Researcher: A leucine in a loop near the target's end has several binder side chains gathered around it. The target is a nuclear receptor domain-containing protein from Thelazia callipaeda, and the binder is a nanobody.

Target: MVKKLCKICKRKATGRHYGVESCEACKCFFRRVAKSRVKYYCQNGGSCKIDLDKRSSCQACRFNLCIDAGMTFLRK

Starting nanobody: QVQLQESGGGLVQAGGSLRLSCAASERIARDYILGWFRQGPGKEREFAAAINWATGTTYYADSVKGRFTISRDNDKNTVYLQMNSLKPDDTAVYYCAAVSVLRIEDPDDPSQWDYWGQGTQVTVSS

The two are predicted to dock like this:
Amino acid sequence: MVKKLCKICKRKATGRHYGVESCEACKCFFRRVAKSRVKYYCQNGGSCKIDLDKRSSCQACRFNLCIDAGMTFLRK
Amino acid sequence: QVQLQESGGGLVQAGGSLRLSCAASERIARDYILGWFRQGPGKEREFAAAINWATGTTYYADSVKGRFTISRDNDKNTVYLQMNSLKPDDTAVYYCAAVSVLRIEDPDDPSQWDYWGQGTQVTVSS
């Protein structure tokens, strides 16, 4: 059995979401950020490690990882 | 405000090649897609090619596949369109365009693109 990992946070992936093998948490995060149109800014230089098991994670760095992994709303 | 500036247009004979450049006035945000549209005389703007800035993923209209190549240079904040095997039907004003991947679902639709250059003329003679 091949275990697929979320390209953003490295937890178990549940499928391809917005074009990227990812978990439900990162799927919902990306959709929420896009819908809100709120810009997040990193307070720590833009290289935060993302660990969903911790109480809080840098939202700007998590969003940039989603973008760098290729998440989009394009239907092609 | 982002400004896009095209260059590299001109007159070329059929079968020839031309490379267009599009420089952005500001650093392009990683969530952007950049692309090229063209408008021939008396025609509507038509999608030609696009590139995802973060990933380098490319998209092409069927009419240019295999002849045109879009690319980017992150350090120069610039997108290129290499056009080979040019035909008279490729004669058009070529426009650079940009939009966030969060705001676009269909790259073929020019109304979904937020920023536009002024255009550069490409004329392909027989």

Modeller: That is the target's Leu74, numbering sequentially along each chain. Every structure and binding outcome here is computed, not measured. Each design is compared with the incumbent, the best so far.

Researcher: Would aspartate in place of the binder's Arg30, with lysine in place of Thr55, be a gain or a loss?

Modeller: A large predicted loss, with no reliable pose. Arg30, in CDR1, lies against the target's Asn64 and Ile67 and forms a salt bridge with its Asp68. Aspartate would probably repel Asp68, though Thr55, which only grazes the target, changes too.

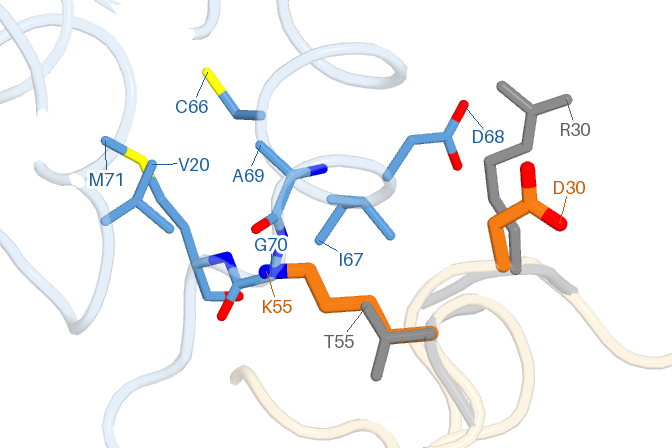
Aspartate 30 and lysine 55 overlaid on the earlier pose near target Ile67 and Asp68, with old side chains gray, new ones orange and target residues blue. Dashes in these pictures mark polar contacts in a single prediction; the text follows the consensus of the predictions, so the two can differ.

Researcher: What is your verdict on isoleucine in place of Tyr59, with arginine in place of Asp108?

Modeller: A predicted help, and both mutations enter the incumbent. The contacts don't explain it: Tyr59, in CDR2, rests on the target's Leu74, isoleucine hardly reaches it, and neither residue at 108 makes steady contact.

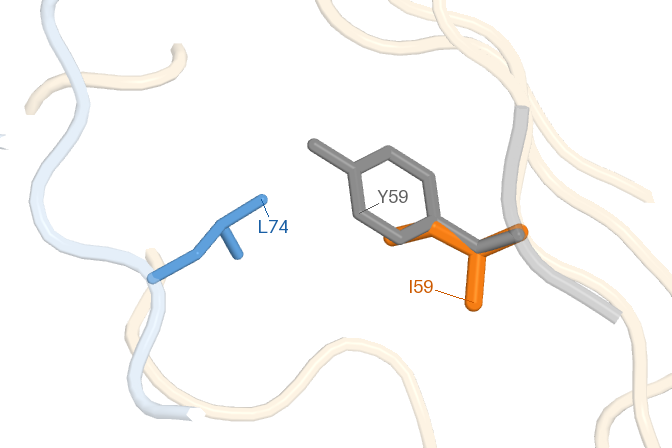
Isoleucine in place of Tyr59, beside target Leu74.

Researcher: Suppose we have threonine in place of Arg30 and isoleucine in place of Glu105. Is the binder poorer?

Modeller: Yes, predicted to be far poorer, and its placement is uncertain. Threonine cannot keep the salt bridge. Glu105, in CDR3, lies against the target's Phe73 and Arg75, hydrogen bonding backbone to backbone with the latter; isoleucine removes a potentially useful negative charge there.

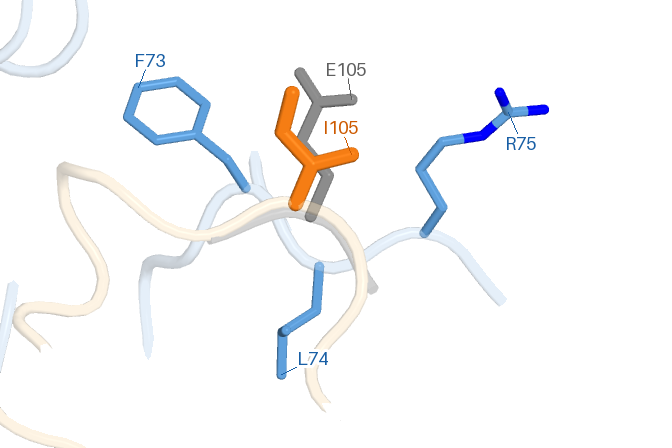
Isoleucine 105 overlaid on the earlier pose near target Phe73 and Arg75.

Researcher: Is a design with methionine in place of both Asp31 and Pro107 better or worse?

Modeller: Much worse in the prediction, with no dependable pose. Asp31 meets the target's Phe63 and Ile67, and Pro107 its Leu74. Methionine suits such greasy partners in principle, but its length, or the loss of proline's rigidity, may spoil the fit.

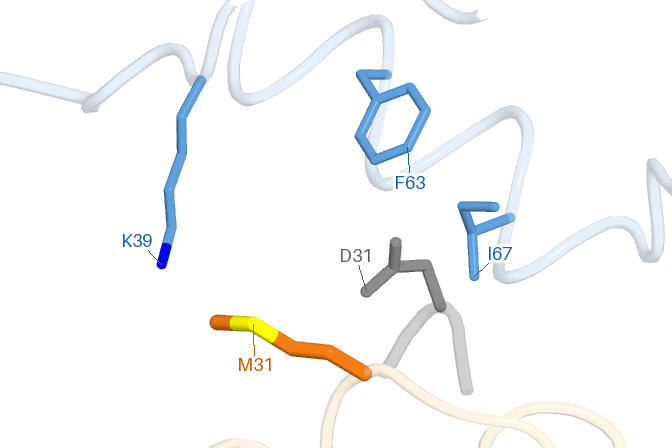
Methionine 31 overlaid on the earlier pose near target Phe63 and Ile67.

Researcher: Does tyrosine in place of Arg30, with leucine in place of Ala54, improve or worsen binding?

Modeller: It sharply worsens predicted binding, leaving no credible pose. Tyrosine has no charge for the target's Asp68, and leucine may be crowded where little Ala54 touches the target's Ile67.

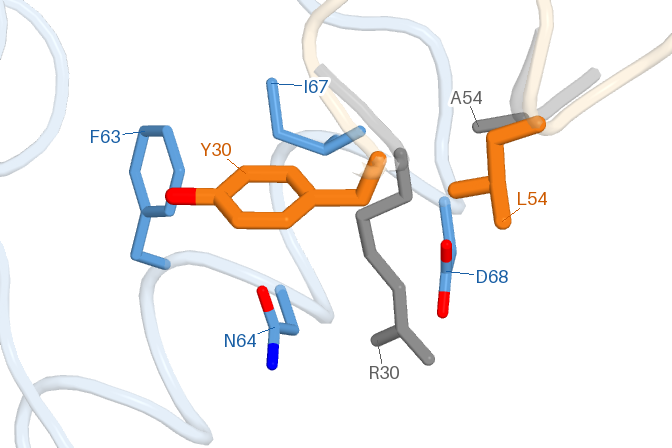
Tyrosine 30 and leucine 54 overlaid on the earlier pose near target Ile67 and Asp68.

Researcher: Does phenylalanine in place of Asp31, with tyrosine in place of Arg103, compromise recognition?

Modeller: Yes, severely in the model, which finds no firm pose. Tyrosine removes a positive charge near the target's Arg37, which sounds helpful, but either ring may be too bulky, including the one facing the target's Phe63 and Ile67.

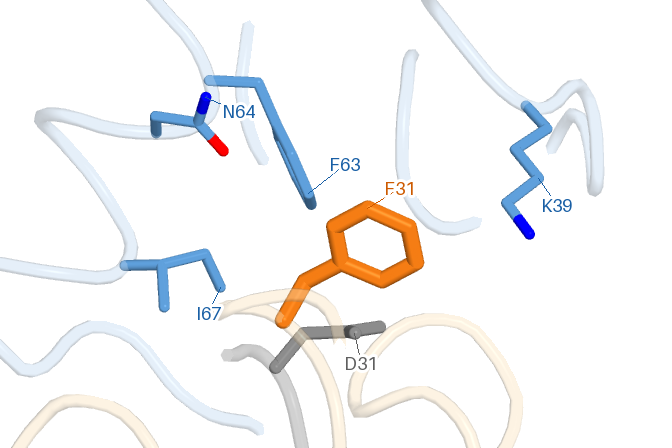
Phenylalanine in place of Asp31, near target Phe63 and Ile67.

Researcher: Is valine in place of Ala54, with tryptophan in place of Ile104, a gain or a loss?

Modeller: A heavy predicted loss, without a trustworthy pose. Ala54 touches the target's Ile67 and Ile104 its Leu74. Both mutations enlarge an existing hydrophobic contact, perhaps beyond the room available.

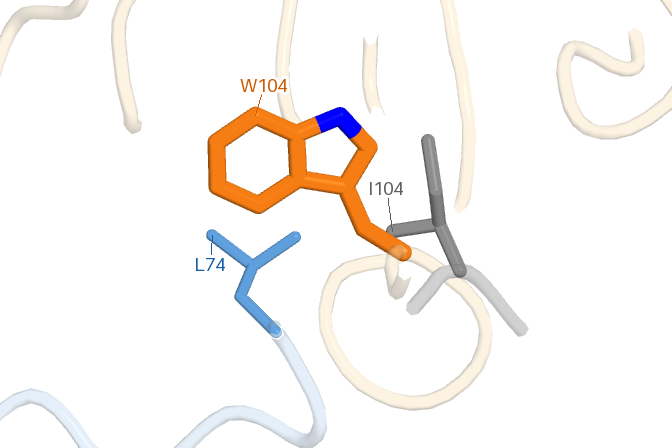
Tryptophan 104 overlaid on the earlier pose near target Leu74.

Researcher: How do you judge valine in place of Ile33, with phenylalanine in place of Leu102?

Modeller: A major predicted hindrance, with the pose unresolved. Ile33 rests on the target's Leu74, and Leu102 on its helical Phe30, Ala34 and Phe63. A rigid ring may fit poorly there, but the shortened side chain at 33 could also contribute.

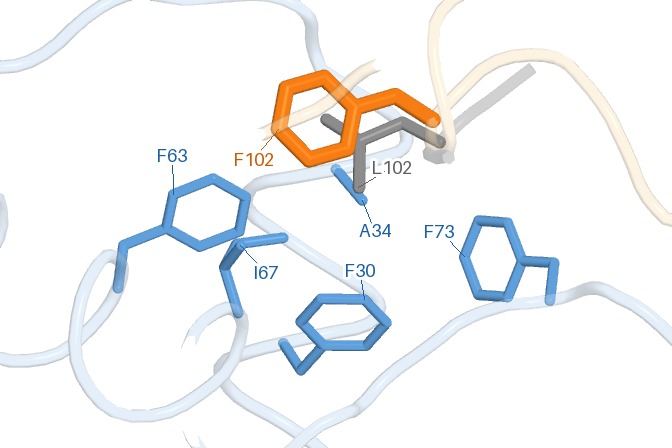
Phenylalanine in place of Leu102, near target Phe30, Ala34 and Phe63.

Researcher: With isoleucine in place of Thr55 and leucine in place of Ile104, does the binder get poorer?

Modeller: No, it is predicted to be about as good, so the incumbent stays. Ile55 settles against the target's Asp68, which threonine only brushes, and Leu104 keeps the contact with its Leu74. Contacts from Ala54 to the target's Ile67 and Glu105 to its Phe73 disappear, possibly cancelling any benefit.

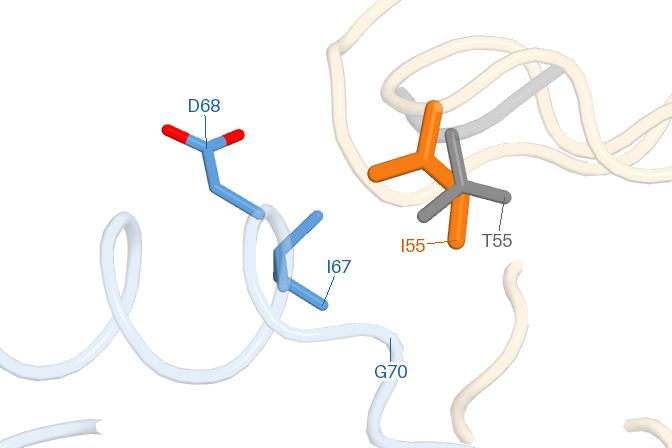
Isoleucine in place of Thr55, near target Ile67, Asp68 and Gly70.

Researcher: Does tyrosine in place of Arg103, with arginine in place of Glu105, do better or worse?

Modeller: Far worse by prediction, and no convincing pose emerges. One positive charge leaves the vicinity of the target's Arg37, but another arrives beside its Arg75, where repulsion is plausible. Tyrosine 103 also recurs, so either could be responsible.

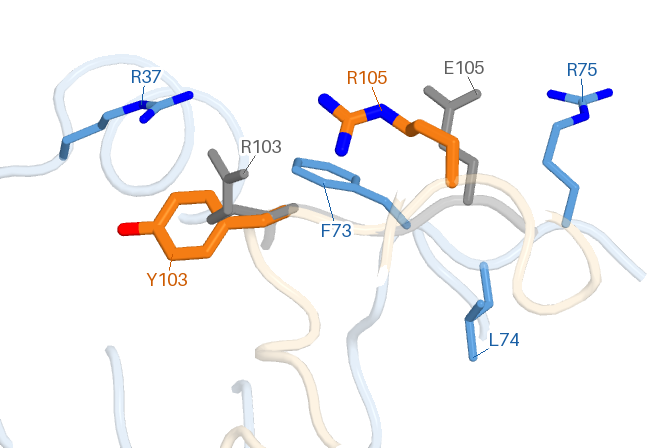
Arginine 105 and tyrosine 103 near target Arg75 and Arg37.

Researcher: Can you tell me whether glutamine in place of Arg30, with leucine in place of Pro107, improves binding?

Modeller: It greatly worsens predicted binding, and the pose is in doubt. Glutamine can hydrogen bond but cannot form a salt bridge with the target's Asp68. Losing proline may also loosen the loop over its Leu74.

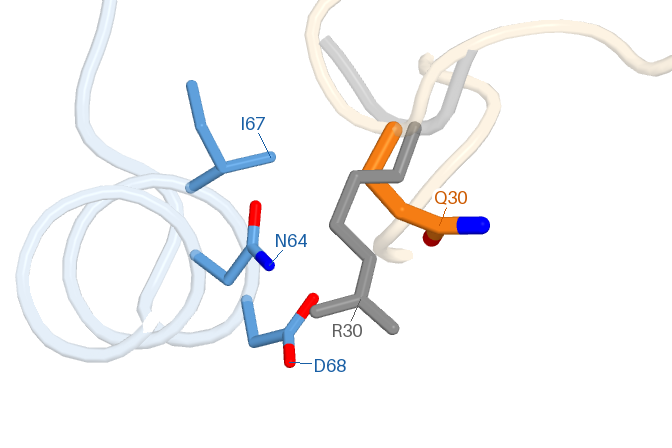
Glutamine 30 overlaid on the earlier pose near target Asn64 and Asp68.

Researcher: Is recognition compromised by leucine in place of Arg30 and lysine in place of Leu102?

Modeller: Yes, badly in the prediction, with no settled pose. The target's acidic Asp68 loses its charged partner, while its hydrophobic Phe30, Ala34 and Phe63 are offered a charge. Both look like mismatches.

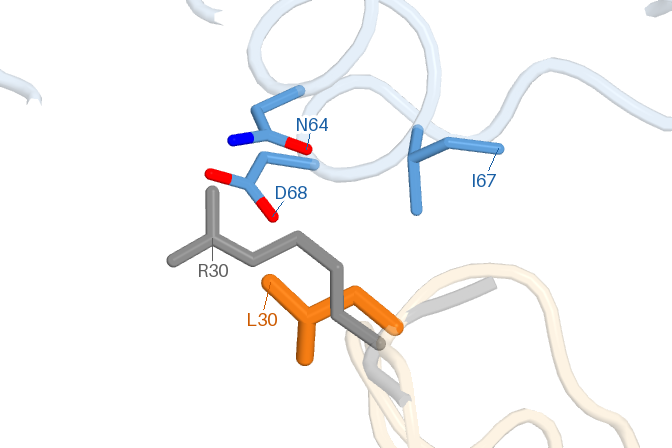
Leucine 30 overlaid on the earlier pose near target Ile67 and Asp68.

Researcher: Would threonine in place of Asn52, with glycine in place of Leu102, be a gain or a loss?

Modeller: A predicted gain, and both are carried forward. Position 52 only skims the target's Thr72 either way. Glycine gives up leucine's hydrophobic contacts, but its backbone hydrogen bonds to the target's Lys35. Val101 now meets the target's Phe30 and Ile67, and Thr55 its Asp68, while Arg30 and Ala54 lose its Ile67 and Glu105 loses side-chain packing against its Arg75. Glycine may let CDR3 reseat, though neither mutation is isolated.

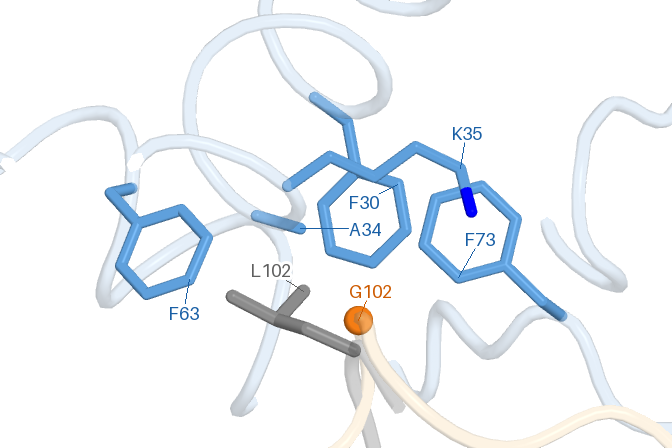
Glycine in place of Leu102, near target Phe30, Lys35 and Phe63.

Researcher: And your verdict on valine in place of Ile33, with glutamine in place of Thr57?

Modeller: A predicted help, giving a new incumbent. Valine keeps the contact with the target's Leu74. Thr57 has no steady partner, whereas the longer glutamine hydrogen bonds to the backbone of the target's Gly70, and Ile59 gains contact with its Lys76. Valine is evidently tolerable here, which casts suspicion on phenylalanine 102 in the earlier pairing.

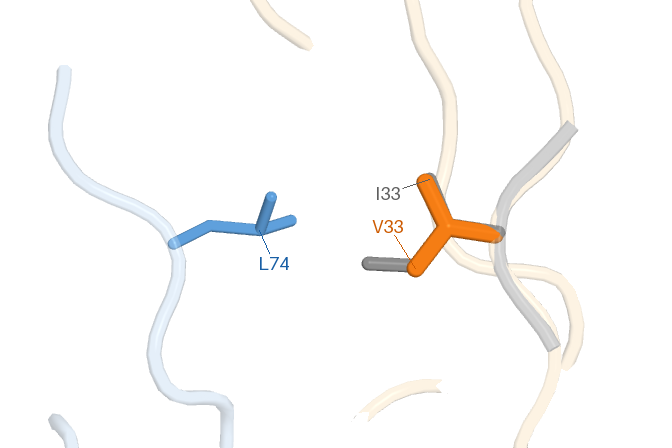
Valine in place of Ile33, beside target Leu74.

Researcher: Suppose there is leucine in place of Gly102 and threonine in place of Glu105. A poorer binder?

Modeller: Yes, a much poorer one by prediction. Glycine barely touches the target in this incumbent, and leucine regains its Phe30, Ala34 and Phe63. Threonine keeps the backbone hydrogen bond but loses Glu105's salt bridges to the target's Lys35 and Arg75. New links from Gln57 to the target's Lys76 and Asp106 to its Arg75 apparently don't compensate.

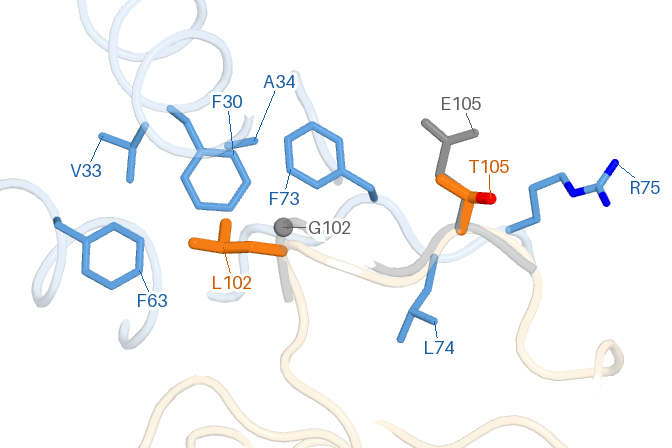
Leucine 102 and threonine 105 near target Phe30, Phe63 and Arg75.

Researcher: Is isoleucine in place of Val33, with leucine in place of Gly102, better or worse?

Modeller: Predicted binding drops steeply. Isoleucine still touches the target's Leu74 and leucine covers the same helical patch, but Gln57 loses its bond to the target's Gly70, and Ile59 loses its Leu74 and Lys76. The added bulk may shift the binder and pull CDR2 away.

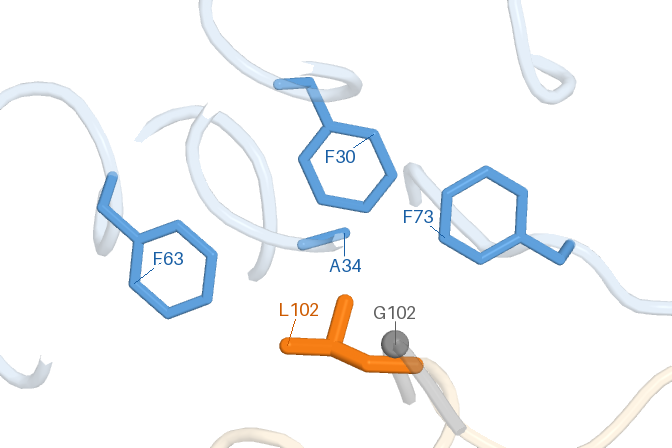
Leucine in place of Gly102, near target Phe30, Ala34 and Phe63.

Researcher: Does serine in place of Arg30, with arginine in place of Gly102, improve or worsen binding?

Modeller: It worsens predicted binding, though less drastically. Serine loses the salt bridge to the target's Asp68. Arg102 hydrogen bonds to the backbone of the target's Val33 and lies against its Ala34 and Phe63, perhaps softening the loss. Ala54 regains the target's Ile67, while Asp31 loses its Phe63.

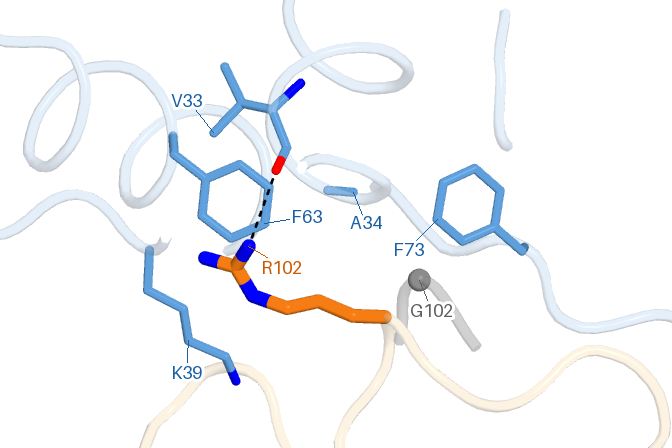
Arginine in place of Gly102, near target Val33, Ala34 and Phe63.

Researcher: Does leucine in place of Thr55, with tyrosine in place of Gly102, compromise recognition?

Modeller: Yes, strongly in the prediction, leaving no reliable pose. Leucine puts a greasier group against the target's Asp68, although isoleucine seemed tolerable there earlier. Tyrosine may crowd the target's Ala34 and Lys35, which glycine only grazes.

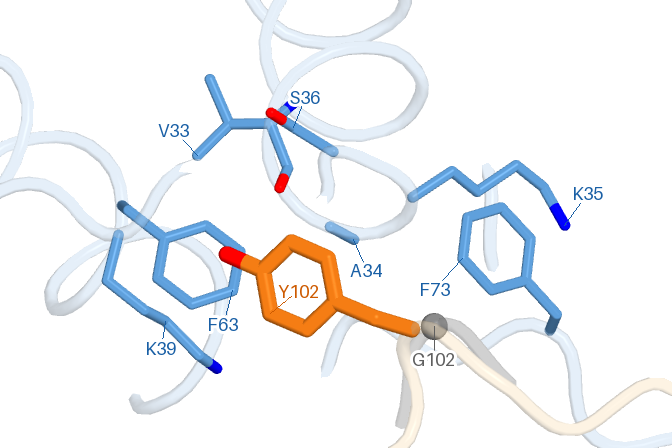
Tyrosine 102 overlaid on the earlier pose near target Ala34, Lys35 and Phe73.

Researcher: Which design comes out best overall?

Modeller: The one carrying Val33, Thr52, Gln57, Ile59, Gly102 and Arg108. Its predicted binding is far better than the start's, with a confidently modelled interface.

Final nanobody: QVQLQESGGGLVQAGGSLRLSCAASERIARDYVLGWFRQGPGKEREFAAAITWATGQTIYADSVKGRFTISRDNDKNTVYLQMNSLKPDDTAVYYCAAVSVGRIEDPRDPSQWDYWGQGTQVTVSS

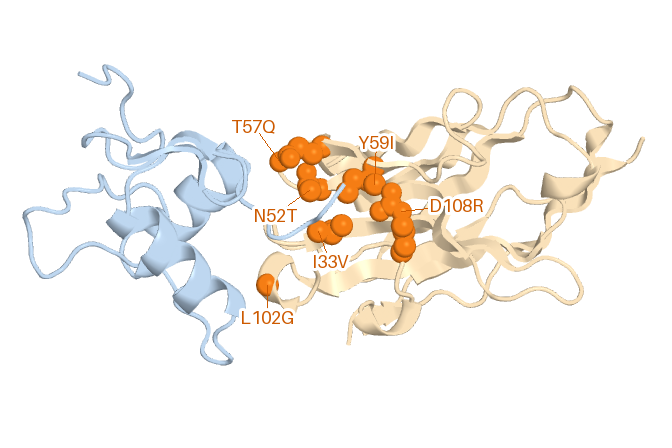
The final complex, target pale blue and binder pale orange, with side chains that differ from the start as orange spheres.

Researcher: What does this target want from a binder?

Modeller: The predictions favor modest hydrophobic side chains around the target's Leu74, supplied by Val33, Ile59, Ile104 and Pro107, with Val101 on its Thr72. They favor complementary charges: Arg30 for the target's Asp68, and Glu105 for its Lys35 and Arg75. Gln57 reaches the backbone of the target's Gly70, Thr55 meets its Asp68, and Asp31 rests against its Phe63 and Ile67.

They favor glycine at 102, even though larger residues can touch more of the target. They disfavor removing either key charge or adding bulk at 31, 54 or 102, and tryptophan at 104 is suspect. Because every mutation comes paired, each single-position preference remains an inference.